Substitutions in a nanobody modelled against a Halobacillus IDEAL domain-containing protein

Target, the IDEAL domain-containing protein or one domain of it: MNDQEKEKFDQLLSSLRKAKSMEETRFYFDLIQDYLNTLQIEKGSVYKRMNAEELMQFEILKQQMLAASDKKEVTYFEKQIHDLITRVNLSKT

Starting nanobody, numbered sequentially along the chain: QVQLQESGGGLVQAGDSLRLSCAASGRTSGIPRMGWFRQAPGKEREFVAASGKKTYITDSVKGRFTISRNNAKNTVYLQMNSLKPEDTAVYYCVAYVFTTNRYTSPLLLYEYWGQGTQVTVSS

The two are predicted to dock like this:
């Protein structure tokens, strides 16, 4: 993920964080998954850079976010997903 | 570039129905994800509905509004039934589009907005 792609990803995360209803939040989550999947197909993805612990943590956070019953829970798990992806991107050499 | 054109707004009475349309024109590399926001006077813009992998509809209009889509025309529709004065707003179409050339970097997601169409519901 280059700097321009990361900027667009960060804009989608900001939109997700600012969403005021669960339906709007789920729509932005759908867009984020679509974007990451498209990047995975075209350029390799952050998924391929994750170790086994990071992949397990990512899948757990994703399931928790999908199961969340209110916006505060979604925001909490979104922040943890963002931090994980940022750490994975920064750890590459 | 993508341009969005909304249509179908107007002045109606409470209980009436309206159908909004939004057509996306210009170059797209795929089927854009499209939806609707609205802004009432003195209020912040709020999400109404979107068509992505599935449909998303805000709770305040569930059961009254339905979103549908014609992918061949890159057009999204908002069917608004049982309109209330509280639905009075400017309705904005939004589209999210990937850049068209997958073989060149970067692959970017762009957000486009229409100019809006006025819906006024009188009691």
């Amino acid at each position: 993920m280059n700097d321009q792609e990361k900027e667009k990803f960060d804009q989608l995360l900001s939109s997700l964080r600012k969403a005021k209803s669960m339906e709007e939040t789920r729509f932005y989550f759908d867009l984020i998954q679509d974007y990451l999947n498209t990047l995975q197909i075209e350029k390799g993805s952050v998924y391929k850079r994750m170790n086994a612990e990071e992949l397990m943590q990512f899948e757990i956070l994703k399931q928790q976010m999908l199961a969340a019953s209110d916006k505060k829970e979604v925001t909490y798990f979104e922040k943890q997903i963002h931090d994980l992806i940022t750490r994975v991107n920064l750890s590459k050499t | 570039q993508v341009q969005l054109q909304e249509s179908g707004g107007g002045l109606v009475q409470a209980g009436d129905s309206l159908r909004l349309s939004c057509a996306a024109s210009g170059r797209t590399s795929g089927i854009p994800r499209m939806g609707w926001f609205r802004q009432a006077p003195g209020k912040e813009r709020e999400f109404v509905a979107a068509s992505g992998k599935k449909t998303y509809i805000t709770d305040s209009v569930k059961g009254r509004f339905t979103i549908s889509r014609n992918n061949a025309k890159n057009t999204v529709y908002l069917q608004m039934n049982s309109l209330k004065p509280e639905d009075t707003a400017v309705y904005y179409c939004v589209a999210y589009v990937f850049t068209t050339n997958r073989y060149t970097s970067p692959l970017l997601l762009y957000e486009y907005w229409g100019q809006g169409t006025q819906v006024t519901v009188s009691s």

All structures and binding effects here are model predictions, and experiments might show otherwise.

In round 1, the F98A/S105L variant was predicted to perform on par with the starting design, the initial baseline. Neither had a reliable binding pose, so the two CDR3 substitutions could not be interpreted through contacts.

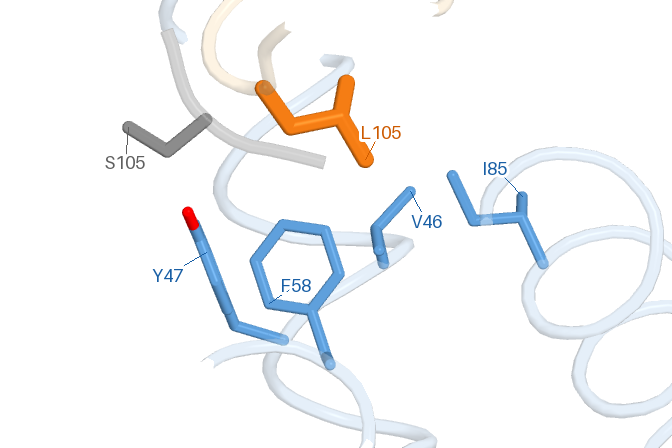
S105L near target V46, Y47, F58 and I85, with the old binder overlaid on the new pose (old side chain gray, new orange, target residues blue). Here and below, any dashes link polar atoms that lie close in one sampled model; the text follows the consensus of the predictions, so the two can differ.

In round 2, K53R/L109P was predicted to bind as well as the baseline. It kept a positive charge in CDR2 and put a rigid proline in CDR3, and the pose remained uncertain.

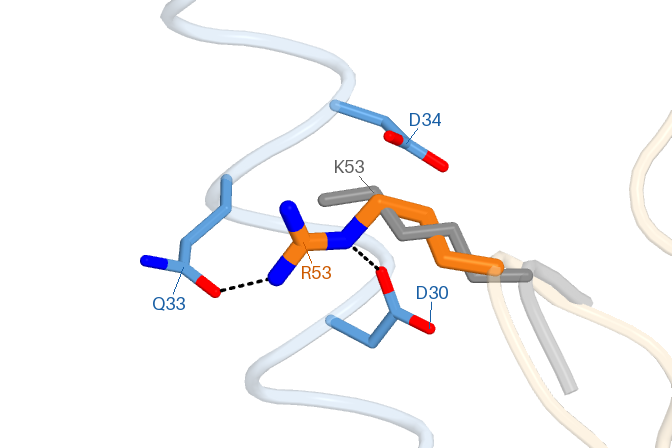
K53R near target D30, Q33 and D34.

With F98G and S105P introduced in round 3, predicted affinity held steady. Removing an aromatic ring and constraining the CDR3 backbone produced no defined interface.

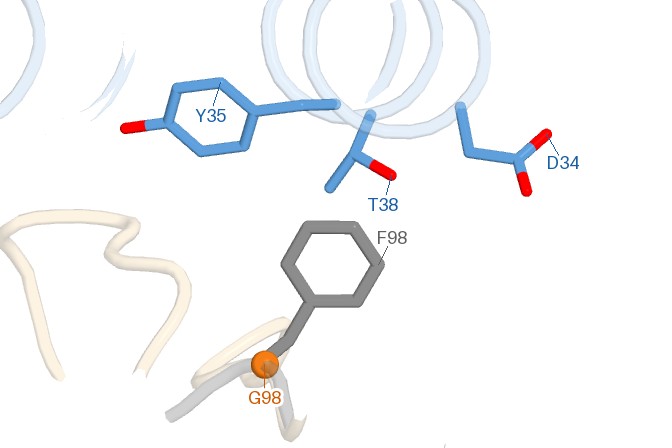
F98G near target D34, Y35 and T38.

In round 4, the Y56D variant was predicted to perform worse than the baseline. It traded a CDR2 aromatic ring for a short acidic side chain, but without a dependable pose the cause was unclear.

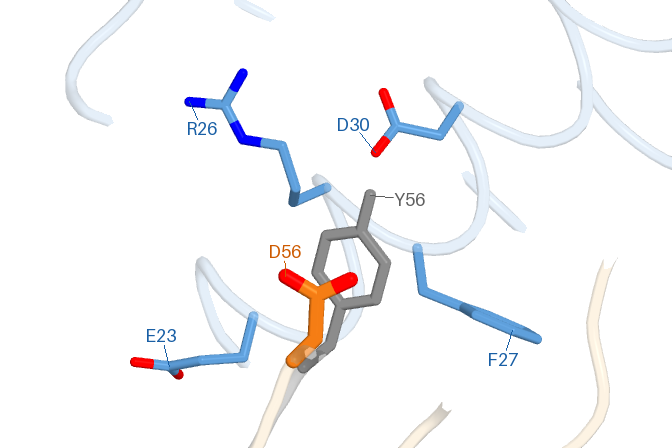
Y56D near target E23, R26, F27 and D30.

In round 5, R33Y was modelled as binding about as well as the baseline. Replacing this CDR1 charge with a ring left the binder's placement unresolved.

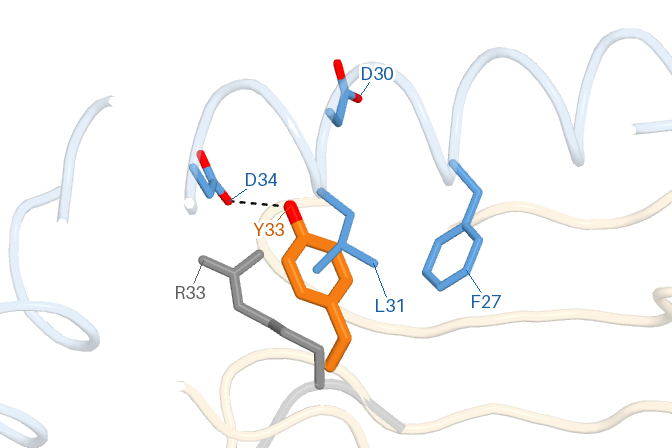
R33Y near target F27, D30, L31 and D34, with the old binder overlaid on the new pose.

With R33T and R102G introduced in round 6, computed affinity held steady. Removing positive charges from CDR1 and CDR3 did not settle the pose, and the starting design remained the baseline.

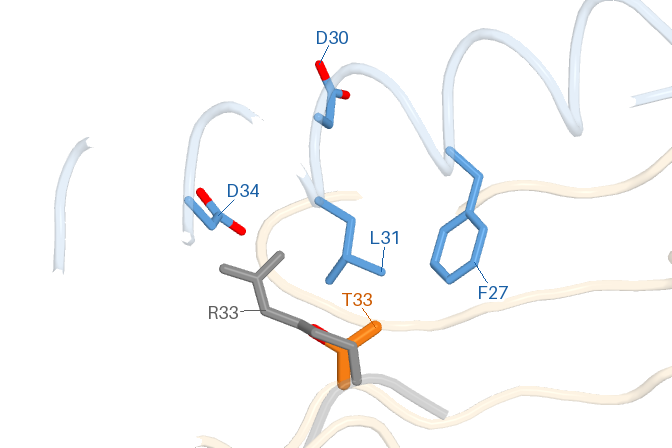
R33T near target F27, D30, L31 and D34.

In round 7, the Y56F/L109A variant was predicted to perform better and became the baseline. A defined pose appeared, with binder F56 lying against target E23, R26, F27 and D30, and binder A109 against target L12 and Y35. The phenyl ring plausibly suited F27 and the nonpolar stems of its charged neighbours, while alanine may have let CDR3 sit closer to the helices. Neither substitution was tested alone.

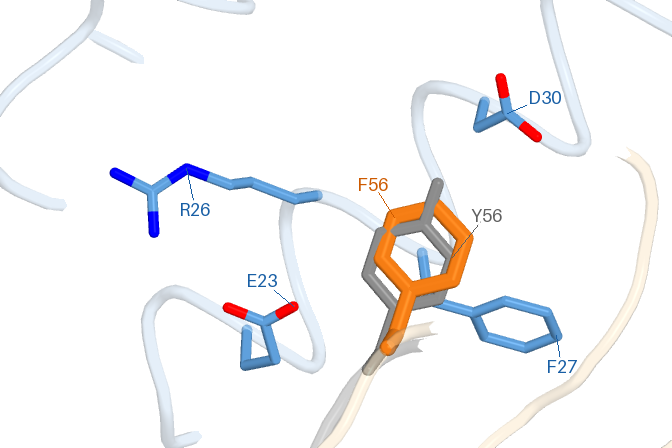
Y56F near target E23, R26, F27 and D30.

In round 8, L107F/Y110F was predicted to bind worse than the baseline, and the pose became unreliable. In CDR3, L107 had contacted target Y35, T38 and L39 while its backbone hydrogen-bonded to target E5 and Y35; binder Y110 had rested on target K8. A ring at 107 may have crowded those backbone bonds, though loss of the Y110 hydroxyl could also have contributed.

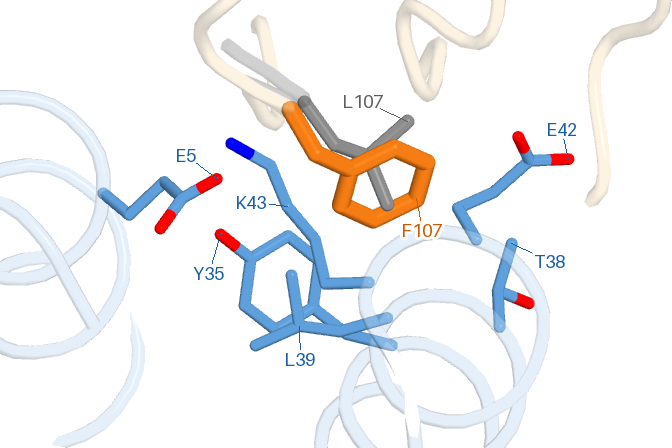
L107F near target E5, Y35, T38, L39, E42 and K43.

With R33I and F56L introduced in round 9, predicted affinity fell sharply, leaving no trustworthy pose. Binder R33 had contacted target L31 and formed a salt bridge with target D34. Isoleucine could not supply that charge, and leucine lacked the flat face that F56 had presented to target F27. Either loss may have mattered.

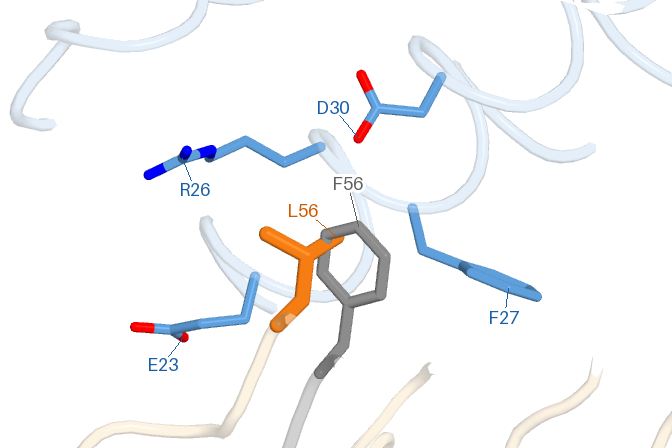
F56L near target E23, R26, F27 and D30.

In round 10, the R33S/F56P variant was predicted to perform worse than the baseline and also lacked a defined pose. It removed the same charge and ring, and proline may additionally have strained CDR2.

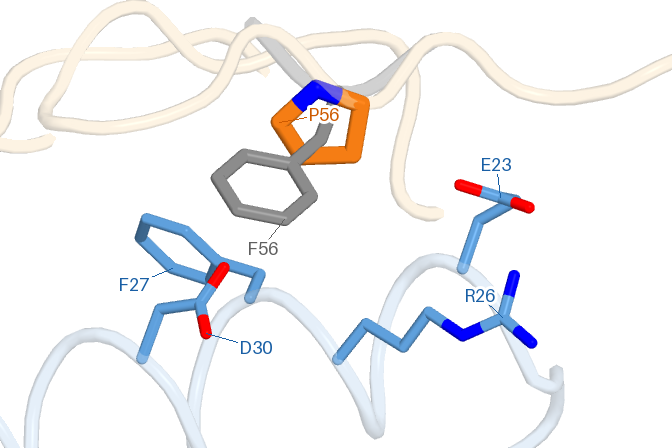
F56P near target E23, R26, F27 and D30.

In round 11, Y96R/A109V was predicted to bind far worse than the baseline, and its placement was uncertain. Binder Y96, in CDR3, had nestled among target L12, F27, Y28 and L31 and hydrogen-bonded to Y28. Arginine probably suited this largely hydrophobic patch poorly, and valine may have been too bulky where binder A109 met target L12 and Y35. The two effects were not separated.

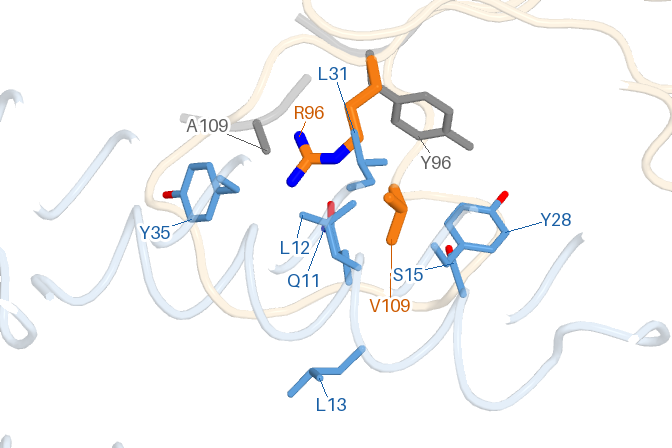
Y96R and A109V near target L12, Y28, L31 and Y35, with the variant overlaid on the earlier pose.

With L107I introduced in round 12, predicted affinity rose, and the variant became the baseline. Binder residue 107 kept its backbone bonds to target E5 and Y35, while its packing shifted from target Y35, T38 and L39 to L39, E42 and K43. Binder F98 gained contact with target T38, and binder A109 lost target L12. Because leucine and isoleucine are isomers, the gain probably reflected shape, with branching nearer the backbone fitting this end of the helix better.

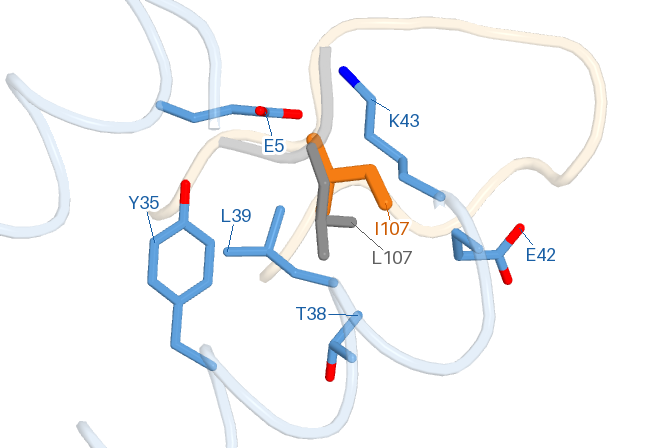
L107I near target E5, Y35, T38, L39, E42 and K43.

In round 13, the P32R/R33Y variant was predicted to perform far better and replaced the baseline. Binder P32 had made no consistent contact, whereas R32 took over the salt bridge to target D34 from position 33. Binder Y33, in place of arginine's contacts with target L31 and D34, lay against target F27 and hydrogen-bonded to target D30. Binder K54 and Y110 also picked up packing with target D30 and K8, respectively.

The pair appeared to preserve the charge pairing while freeing position 33 for aromatic contact. R33Y alone had made little difference in round 5, but that design lacked a defined pose, so the credit could not be divided.

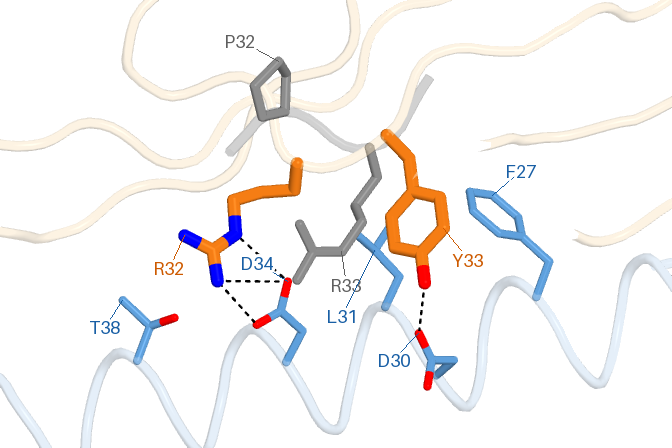
P32R and R33Y near target F27, D30, L31, D34 and T38.

In round 14, F56L/A109G was predicted to bind far worse than the baseline, with no reliable pose. It removed the ring facing target E23, R26, F27 and D30 and the methyl group facing target Y35. Lost packing at either site, or added CDR3 flexibility from glycine, could have been responsible.

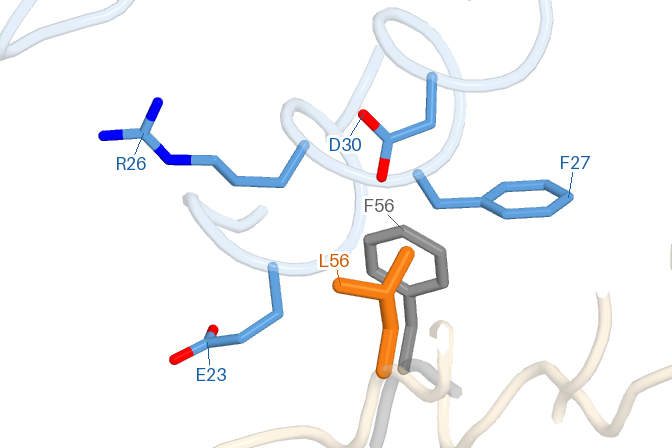
F56L near target E23, R26, F27 and D30.

With F56I introduced in round 15, predicted affinity fell. Binder I56 still touched target E23 and F27 but no longer reached R26 or D30. Hydrogen bonds from binder Y33 to target D30 and from the binder I57 backbone to target E23 disappeared, and new contacts of binder T58 and D59 with E23 did not compensate. This single substitution suggested that position 56 needed a ring's breadth as well as hydrophobicity, consistent with the aspartate, leucine and proline variants.

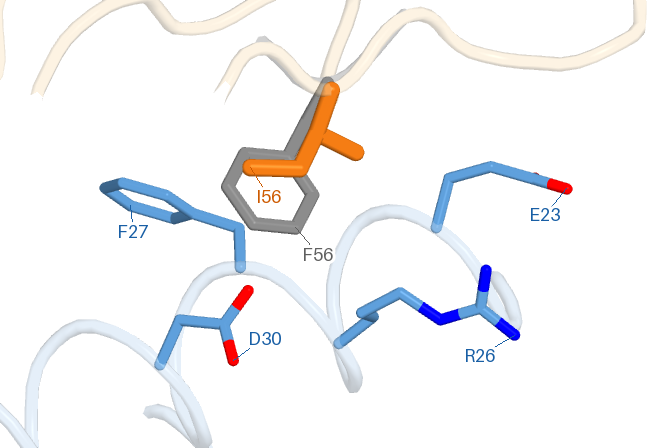
F56I near target E23, R26, F27 and D30.

In round 16, the Y110N variant was predicted to perform on par with the baseline and was not retained. Packing against target K8 gave way to a hydrogen bond with it, while binder L108 lost contact with target E5. Lysine offers both a nonpolar stem and a polar tip, which may explain why either partner served.

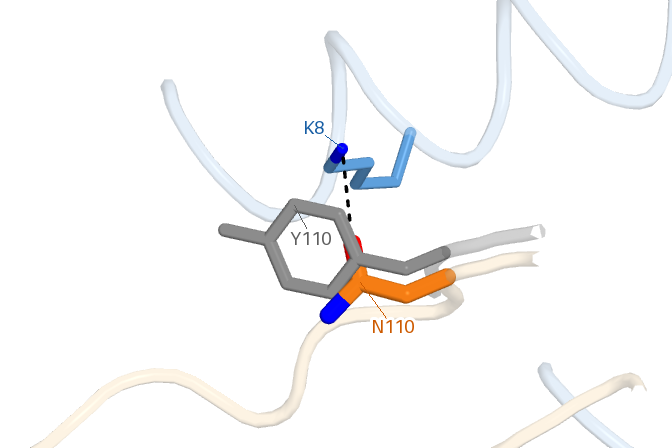
Y110N near target K8.

In round 17, F98E/P106V was predicted to bind worse than the baseline. Binder F98 had covered target L31, D34, Y35 and T38. Glutamate kept contact with Y35 and hydrogen-bonded to its backbone and to T38, but it lost L31 and brought a negative charge close to D34. Also in CDR3, P106 had packed against target Q4 and E5, whereas V106 only grazed target N2, Q4, E5 and K43. Binder I107 exchanged target K43 for Y35. Charge repulsion and looser packing probably outweighed the new hydrogen bonds.

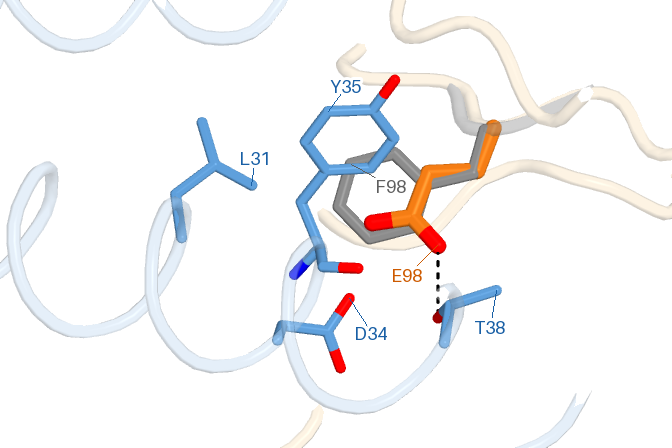
F98E near target L31, D34, Y35 and T38.

With F56Y and P106S introduced in round 18, predicted affinity rose, and both were retained. Binder Y56 preserved the ring's contacts with target E23, R26, F27 and D30 and added a hydrogen bond to D30. Binder Y33 lost its own bond to D30 but gained target L31, and binder K54 lost its packing against D30. Binder S106 gave up target Q4, stayed against E5 and hydrogen-bonded to N2. Both new hydroxyls thus found partners, although their contributions were not separated. The return to tyrosine suggested that round 7 may have owed more to L109A than to Y56F.

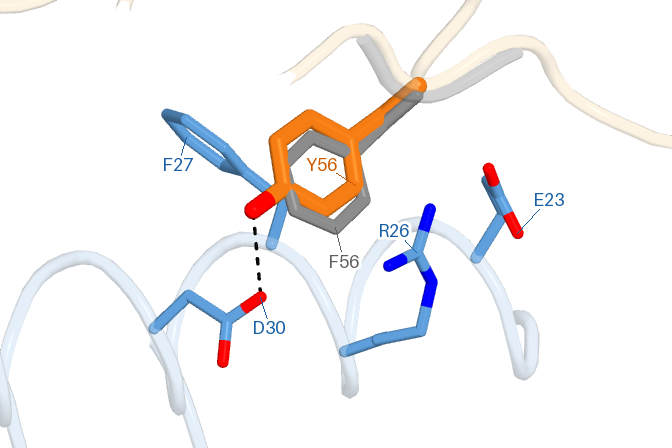
F56Y near target E23, R26, F27 and D30.

This variant was the best overall, with a confidently modelled interface and far better predicted binding than the starting design. It differed from the start by P32R, R33Y, P106S, L107I and L109A.

Final sequence: QVQLQESGGGLVQAGDSLRLSCAASGRTSGIRYMGWFRQAPGKEREFVAASGKKTYITDSVKGRFTISRNNAKNTVYLQMNSLKPEDTAVYYCVAYVFTTNRYTSSILAYEYWGQGTQVTVSS

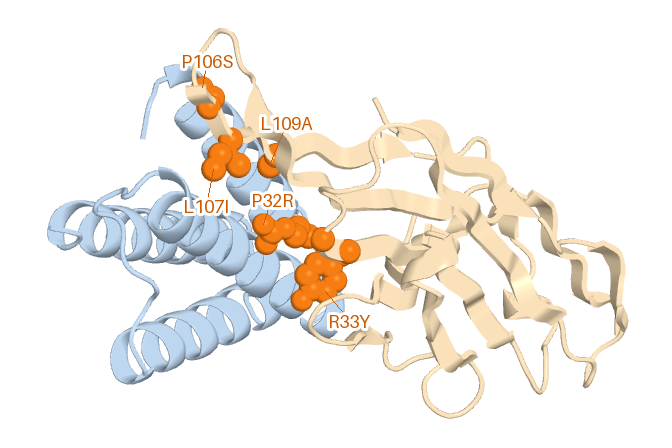
The final complex, with the target pale blue, the binder pale orange and side chains that differ from the start as orange spheres.

Overall, the predictions favored aromatic cover of the target's helical face around F27, Y28, L31 and Y35, supplied by binder Y33, Y56, Y96 and F98 with framework F47. Around that patch they favored positive charges, with binder R32 paired to target D34 and binder K54 to target D30, while framework E44 paired with target K20. In CDR3 they favored isoleucine at 107, with its backbone bonded to target E5 and Y35, a small alanine at 109 against target Y35, and possibly serine at 106. Position 110 tolerated tyrosine or asparagine.

The predictions disfavored the non-aromatic residues tried at binder position 56. On less certain evidence from paired substitutions, they also disfavored charge at 96, an acid at 98, a ring at 107, valine or glycine at 109, and leaving target D34 without a positive partner.